Side-chain changes in a minibinder against a Rhabditophanes ML domain

The target was an ML domain-containing protein from the nematode Rhabditophanes sp. KR3021, and the sequence used may represent one domain of it. Its site combined strand and loop residues from two segments, one bearing leucine, valine and phenylalanine among polar neighbors, the other a charged stretch followed by tyrosine and proline.

Target sequence: MTSCSNIIFVLAICAITVNCYPERVWSNVHFKNCKSKYEVVKVESTCNYVDDKCIFKHGQSPLLKITFRPNNAALGLTAGVKAKLDSSFVDFTLDNNDACLSGNVRCPLTPGETQQYIQGVNIREEYPNVGVQVNWQLFDNETKEAAVCIVFLGSVEN

Starting binder, a helical protein of 78 residues: GEELIKKLIEEFAEEAKKKGYPPQYKKLFKQKLSEEQYEEFEEIIENFLKENGKKEISFRSFLFMLIMFKEAWNKRNQ

Here is the predicted structure of the unmutated complex.
């Protein structure tokens, strides 16, 4: 009796406690469209989003999600990231910039089929505490044109 | 040239020491680059200055670029 009742009760509590642990929280990110060829529907991130800015805390790996709709076929997309610091753009190198392999994009891309690019970035301890303007682009592998181009604000903090 | 990069590293390492920046910044600037690394990083800095229309680079931009360069180099040479 005690064993059967405790087992059922424990399983119910464990299921509740697992569900009580929030997964990543997505915030809508205000962004500027920098002449994307595709329609950009929305930008979201798991960063701490405060005052129209992503707070990137050291030791965290926030996700960026870009929802977009292709207007032409494409074999694949490649990500390019720049950070604007002190009026100058510095390249940020992703571990894997192939959006089909690491970015959740289904390739080849079909016109009109809405997709989500999802990419995480490790905010390493050696990154300086700095406000940044992030320029995130997805380039068509064949034409080299920016299928997606967005700009948003961030800040690297402790 | 390579003398420019060595001079910039020395100047920024001294700035980091004087301003009391976190130890990881001082360590980053003290690490020696190989001859190949100096040549490649010099080209990166020259392109940065040209693309941004700048004659000099700030501490934060240089620090960030050095971090990105070392990360990319290490990944490529795994």
């Amino acid at each position: 009796m005690t064993s059967c009742s405790n087992i059922i009760f424990v399983l119910a509590i464990c299921a509740i406690t697992v569900n009580c642990y929030p997964e990543r929280v997505w915030s809508n990110v205000h962004f500027k469209n920098c002449k994307s060829k595709y329609e950009v529907v929305k930008v979201e991130s798991t960063c701490n989003y405060v005052d129209d800015k992503c707070i990137f805390k050291h030791g965290q790996s926030p996700l960026l999600k870009i929802t977009f709709r292709p207007n032409n076929a494409a074999l694949g997309l490649t990500a390019g990231v720049k950070a604007k610091l002190d009026s100058s753009f510095v390249d940020f190198t992703l571990d894997n910039n192939d959006a089909c392999l690491s970015g959740n994009v289904r390739c080849p891309l079909t016109p009109g089929e809405t997709q989500q690019y999802i990419q995480g970035v490790n905010i390493r301890e050696e990154y300086p505490n700095v406000g940044v303007q992030v320029n995130w682009q997805l380039f068509d592998n064949e034409t080299k044109e920016a299928a997606v181009c967005i700009v948003f604000l961030g800040s690297v903090e402790n | 040239g390579e003398e420019l990069i060595k001079k910039l590293i020395e100047e920024f390492a001294e700035e980091a020491k004087k301003k009391g920046y976190p130890p990881q910044y001082k360590k980053l600037f003290k690490q020696k680059l190989s001859e190949e690394q100096y040549e490649e990083f010099e080209e990166i800095i020259e392109n940065f200055l040209k693309e941004n229309g700048k004659k000099e680079i700030s501490f934060r931009s240089f620090l960030f670029m050095l971090i990105m360069f070392k990360e990319a180099w290490n990944k490529r040479n795994q």

All structures and binding effects described here were predicted by computation, and none was measured. Each variant was made from, and compared with, the best design so far, called the reference. At the outset, binder helix 4 lay across target L85, V90, F92, Y127 and P128, with helices 2 and 3 touching the edges of the site.

(1) F64I changed a helix 4 phenylalanine that rested against target A83, L85, V90 and P128. The change was predicted to be strongly deleterious, and the binder could not be placed reliably. A shorter, β-branched side chain probably could not span a hydrophobic patch drawn from both target segments.

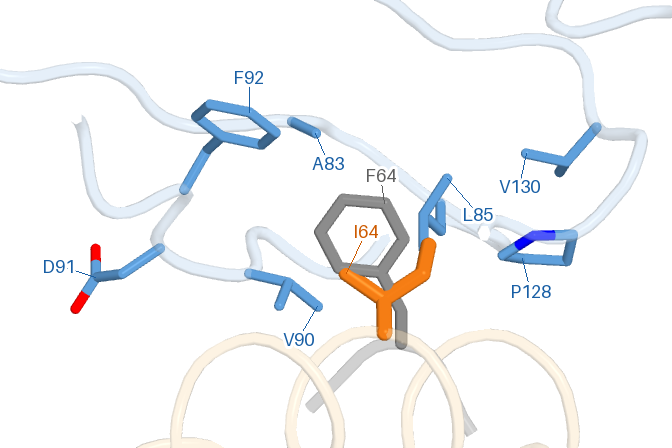
F64I near target L85, V90 and P128, overlaid on the reference pose, with the old side chain gray, the new one orange and target residues blue. Only one of the repeated predictions is pictured each time, with dashes for its possible hydrogen bonds; the text counts only contacts that most of the models share.

(2) Y25M replaced a helix 2 tyrosine in contact with target P128. It was computed to be unfavorable. No dependable model of the complex emerged, so the contacts offered no explanation, although flexible methionine may have been a poor substitute for a ring lying against proline.

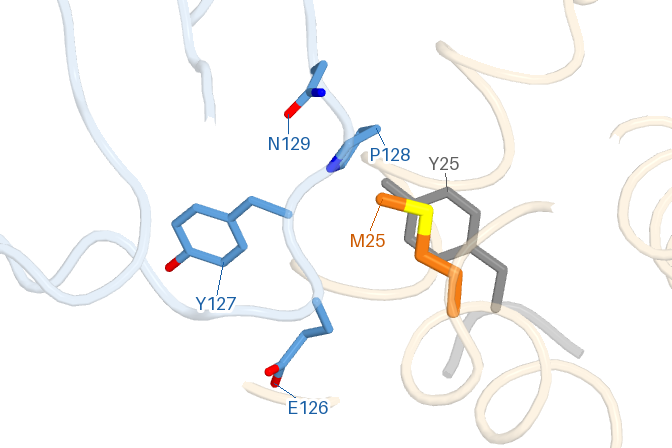
Y25M beside target E126, Y127, P128 and N129.

(3) F48L + L63I + F64L altered the binder's contacts with target S88 (from F48 in helix 3), P128 (from L63 in helix 4) and the hydrophobic patch (from F64). The combination was predicted to be strongly deleterious, leaving the binding arrangement uncertain. Losing the ring at 64 was a plausible cause given variant 1, but the changes were not separated.

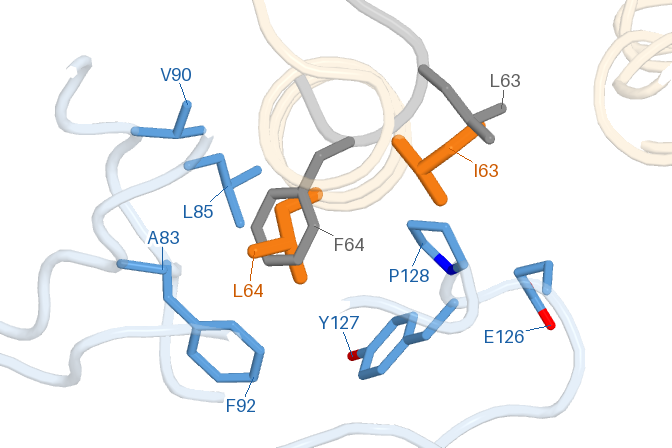
F64L and L63I near target L85, V90 and P128, overlaid on the reference pose.

(4) M68F exchanged a helix 4 methionine that lay against target F92 and Y127. The computed effect was highly unfavorable, with no trustworthy placement of the binder. Aromatic neighbors did not guarantee room for another ring, and phenylalanine may have been too broad and rigid here.

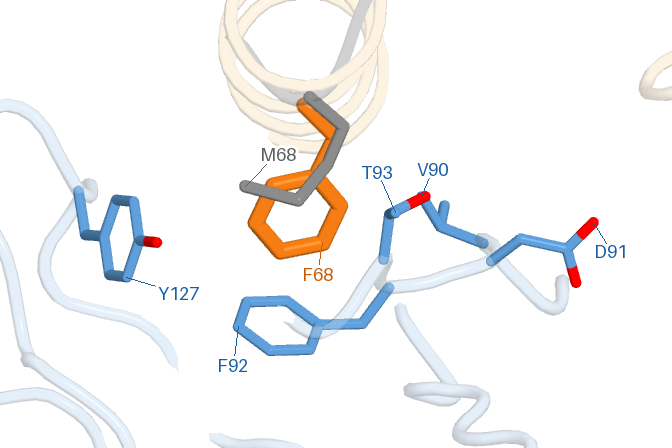
M68F among target V90, F92, T93 and Y127.

(5) F64Y added a hydroxyl to the binder ring that contacted target A83, L85, V90 and P128. This was predicted to be strongly deleterious, and the pose was again unresolved. Aromaticity alone was apparently insufficient. The hydroxyl may have crowded the patch or been buried without a hydrogen-bond partner.

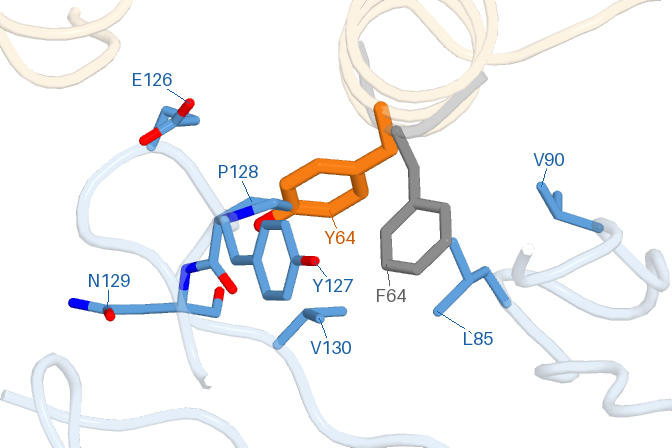
F64Y near target L85, V90, P128 and V130, overlaid on the reference pose.

(6) N47K + M68Q + E71D changed a helix 3 residue without lasting target contact, the methionine against target F92 and Y127, and a helix 4 glutamate. That glutamate formed a salt bridge with target R124 and hydrogen-bonded to Y127, but also lay near the negative E126. The set was predicted to be beneficial and became the reference. Binder Q68 hydrogen-bonded to the backbone of target D91, D71 kept the salt bridge while leaving both Y127 and E126, and K47 stayed clear of the target. The binder also moved, bringing its K54 and S58 against target S87 and D86. A backbone hydrogen bond and reduced repulsion could both have helped, but no single change could be credited.

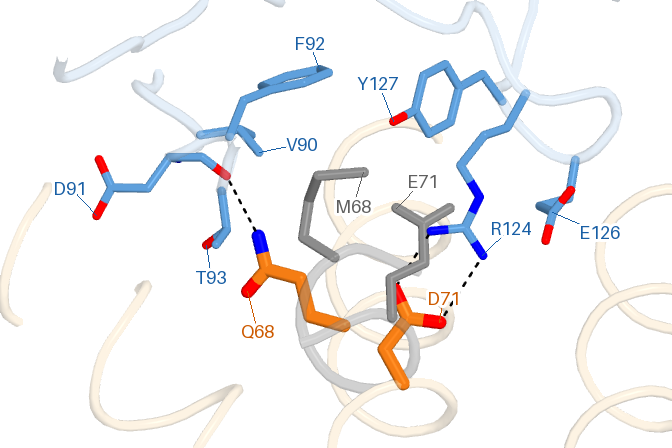
M68Q and E71D with target D91, F92, R124, E126 and Y127.

(7) A72Q lengthened a helix 4 residue that had no persistent contact with the target. The change was computed to be favorable and was carried forward. Q72 reached target T93, while binder F48 gained contact with target F89 and V90, and binder K47 formed a salt bridge with target D91. The longer polar side chain probably extended the interface, though the adjustments elsewhere may have shared in the gain.

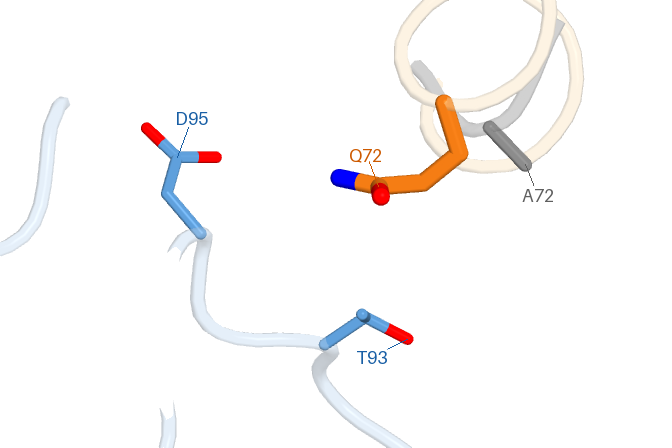
A72Q near target T93 and D95, with the earlier binder overlaid on the variant's pose.

(8) Y25T replaced the helix 2 tyrosine, which by now only grazed target E126, Y127 and P128. It was predicted to be beneficial, and this variant became the reference. T25 hydrogen-bonded to the backbone of target E126, and binder Q24 and L28 gained contacts with target E125 and E126, respectively, although the K47 salt bridge disappeared. A short hydroxyl-bearing residue seemed to let helix 2 settle against this loop. Methionine, tried in the starting design, had no equivalent hydrogen-bond donor.

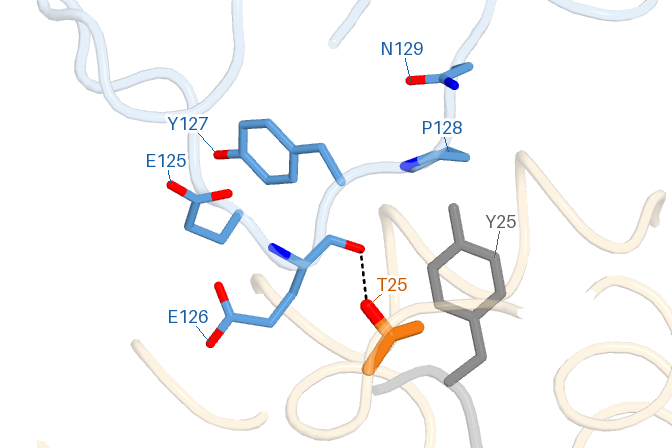
Y25T beside the target loop from E125 to N129.

(9) N52I changed a helix 3 asparagine that touched target S88 and hydrogen-bonded to the backbone of F89. The prediction was strongly deleterious. I52 still touched S88, but the hydrogen bond was gone, as were several peripheral contacts. An exposed strand edge offers polar backbone groups, which a hydrocarbon side chain cannot satisfy, and this probably accounted for the loss.

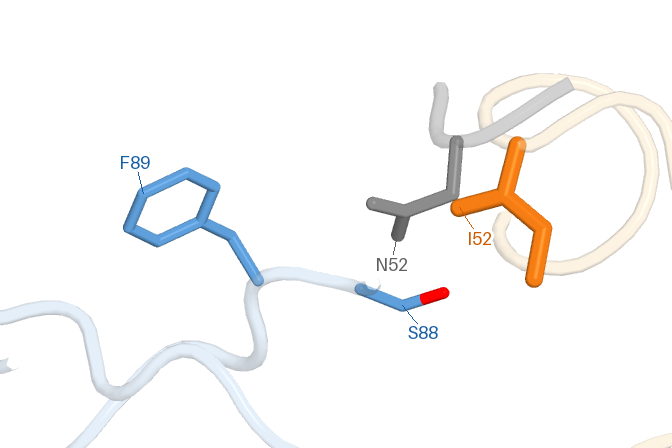
N52I next to target S88 and F89.

(10) L28Y + Q68R + K75Y involved a helix 2 leucine touching target E126, the glutamine that now hydrogen-bonded to the backbone of target D91 and T93, and a helix 4 lysine paired with target D95. Together they were computed to be highly unfavorable, and no reliable complex was obtained. Arginine may have been too large for position 68, as phenylalanine seemed to be, but either tyrosine could also have contributed.

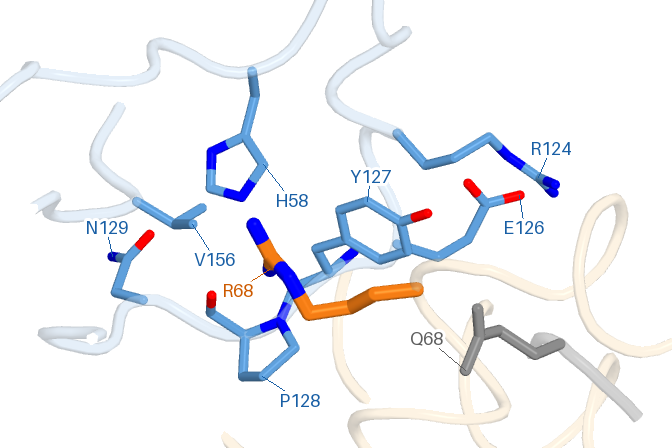
Q68R overlaid on the reference pose, with target R124, E126, Y127 and P128 among the residues drawn.

(11) Q24K + R60Y + F64H altered binder Q24, beside target E125 and E126, and F64, now against target V90 and Y127. It also replaced R60 in helix 4, which formed a salt bridge with target D86, hydrogen-bonded to the backbone of N129 and lay against P128 and V130. The set was predicted to be strongly deleterious, and the binder's position could not be established. Removing the arginine and making the ring at 64 more polar were both plausible causes.

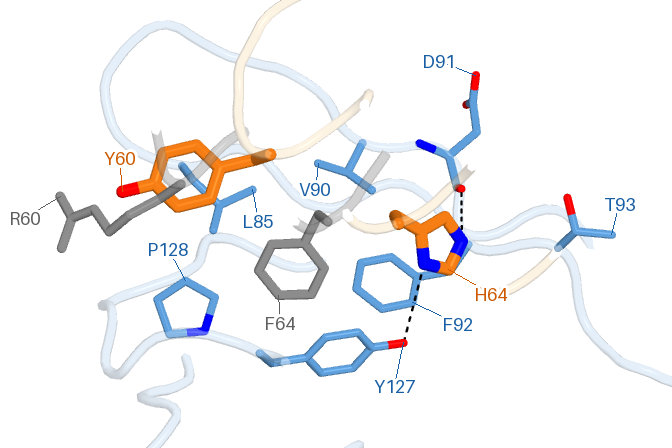
R60Y and F64H with target L85, V90, Y127 and P128.

(12) R60Y + S61N + D71R replaced the binder's salt-bridge partners for target D86 (R60) and R124 (D71), along with a helix 4 serine that only brushed target L85, D86, S88 and V90. The computed result was highly unfavorable. In a displaced pose, Y60 touched target L85, D86 and P128, and N61 hydrogen-bonded to the backbone of F89. R71 paired with target D95 but sat against the positive R124. The new interactions apparently failed to offset the lost ion pairs and added repulsion, though individual effects were unresolved.

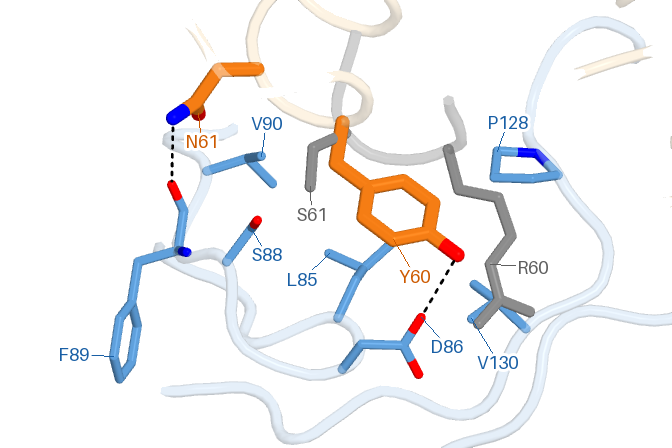
R60Y and S61N with target L85, D86, F89 and P128.

(13) K75L replaced the lysine near the end of helix 4 that formed a salt bridge with target D95. The change was predicted to be neutral, and the reference was retained. L75 made only marginal contact with D95. An ion pair at the rim of an interface competes with water, which may explain why this one was dispensable.

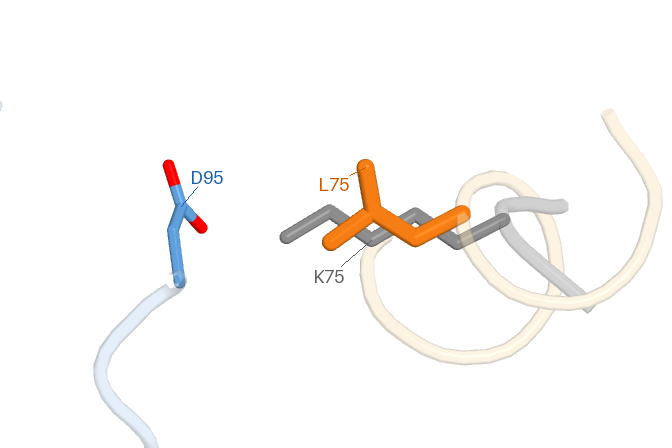
K75L beside target D95.

(14) Q24E placed a negative charge on the helix 2 residue that touched target E125 and E126. Its computed effect was neutral. E24 kept contact with E126 alone. Repulsion might have been expected, but the carboxylate could probably turn toward solvent at this edge of the site.

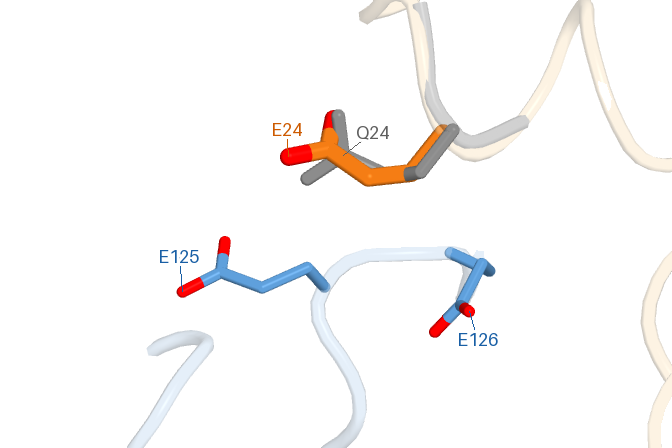
Q24E beside target E125 and E126.

(15) T25K replaced the binder threonine that hydrogen-bonded to the backbone of target E126. This was predicted to be deleterious. K25 lay against E126 and hydrogen-bonded to the backbone of target Y127 instead, while binder Q24 lost its contacts with the loop. Despite its complementary charge, lysine formed no salt bridge, and its length may have held helix 2 away. Like methionine, it suggested that long, flexible side chains fitted poorly here.

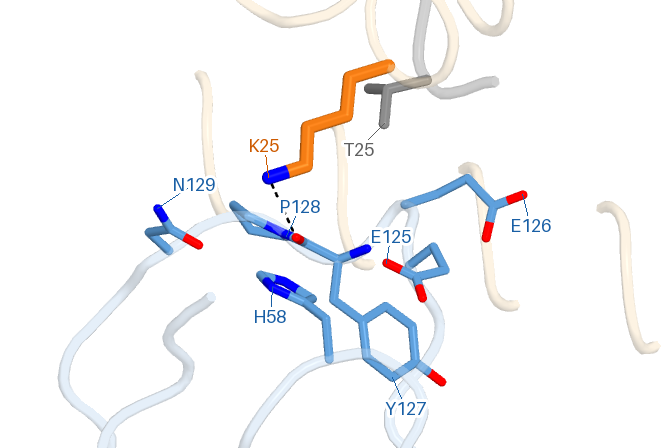
T25K with target E125, E126, Y127 and P128.

(16) L28A shortened the helix 2 leucine that touched target E126. The substitution was predicted to be neutral. A28 no longer reached the target, implying that this contact between a hydrocarbon and an exposed glutamate had contributed little.

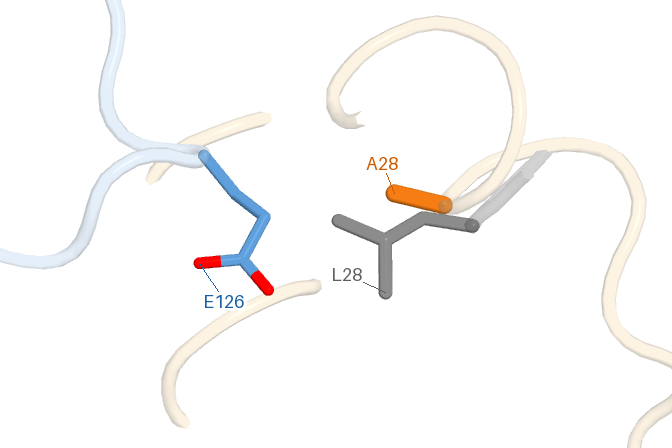
L28A near target E126.

(17) N52V returned to the binder asparagine that touched target S88 and hydrogen-bonded to the backbone of F89. It was computed to be highly unfavorable. V52 scarcely reached either residue. Since valine is close to asparagine in size and fared as badly as isoleucine, the missing amide was a likelier cause than crowding, although both replacements were also β-branched, which helices tolerate poorly.

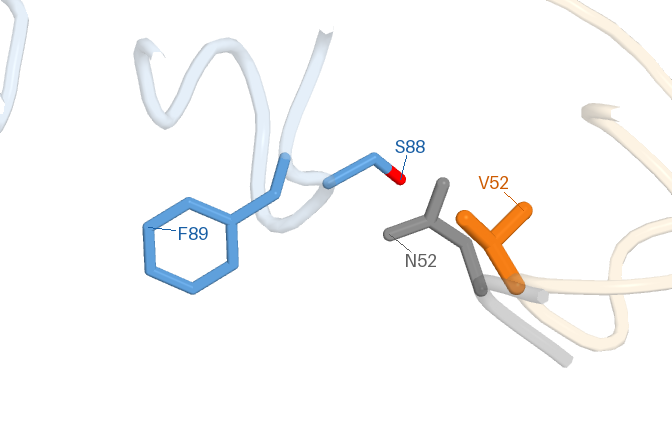
N52V next to target S88 and F89.

(18) S58R changed a binder loop serine that touched and hydrogen-bonded to target D86. The predicted effect was neutral. R58 stayed against D86 but made neither the hydrogen bond nor a salt bridge. With binder R60 already paired to that aspartate, another positive charge may have had little to add.

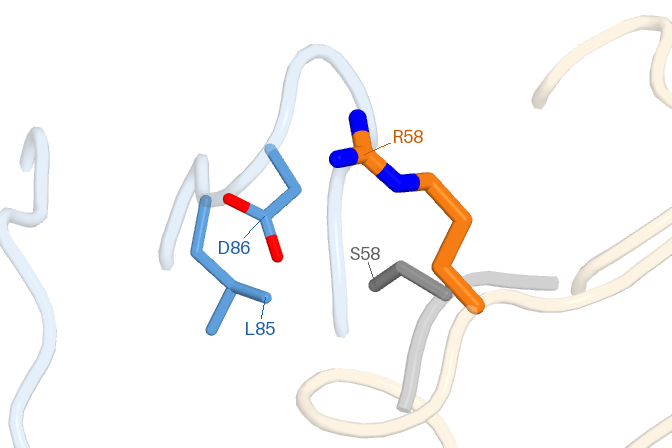
S58R near target L85 and D86.

(19) R60F changed only the binder arginine that linked target D86 to the backbone of N129 while lying against P128 and V130. It was predicted to be strongly deleterious. F60 preserved the contacts with P128 and V130 but lost both polar interactions, and binder S58 lost contact with D86. Together with the R60Y combinations, this suggested that a ring could mimic the arginine's nonpolar contacts but could not replace its guanidinium group.

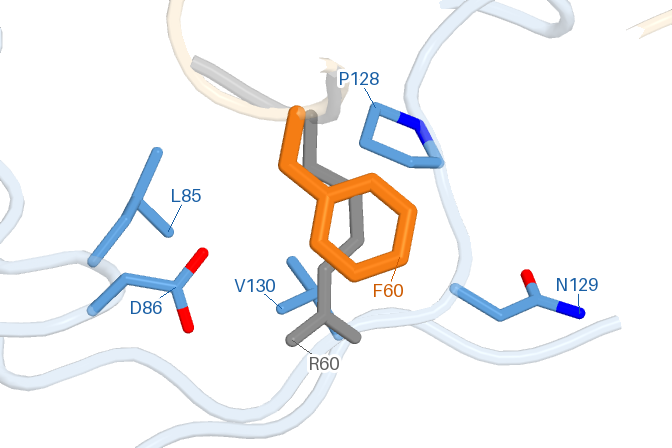
R60F with target D86, P128, N129 and V130.

The best design overall was variant 8, which carried Y25T + N47K + M68Q + E71D + A72Q. Its interface was modelled with confidence, and it was predicted to be far more favorable than the starting design.

Final binder: GEELIKKLIEEFAEEAKKKGYPPQTKKLFKQKLSEEQYEEFEEIIEKFLKENGKKEISFRSFLFMLIQFKDQWNKRNQ

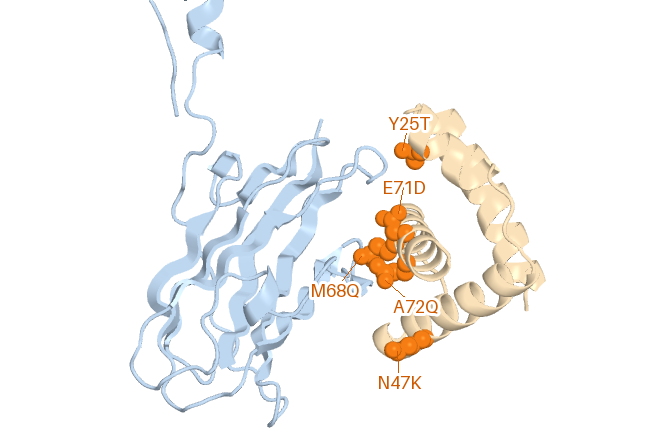
The final complex, with the target pale blue, the binder pale orange and the side chains that differ from the start shown as orange spheres.

The predictions favored a hydrophobic center surrounded by well-placed polar groups. At the center, binder F64 met target V90 and Y127, flanked by binder F48, L63, M65 and I67. Every variant that replaced F64 fared much worse, including single changes to isoleucine and tyrosine. Binder R60, joining target D86 to the N129 backbone, and N52, bonded to the F89 backbone, appeared similarly important.

The predictions also favored side chains able to hydrogen-bond to exposed target backbone, namely a short threonine at binder position 25 for target E126 and a glutamine at 68 for D91 and T93. Glutamine at 72 added contact with target T93, and aspartate at 71 paired with R124, although Q68 and D71 were only introduced together. Binder positions 24, 28, 58 and 75 each tolerated the single change tried there.

The choices to avoid, by these predictions, were aliphatic or more polar residues at binder position 64, nonpolar residues at 52, aromatic rings at 60, long flexible residues at 25, bulky residues at 68 and, less certainly, a positive charge at 71 facing target R124.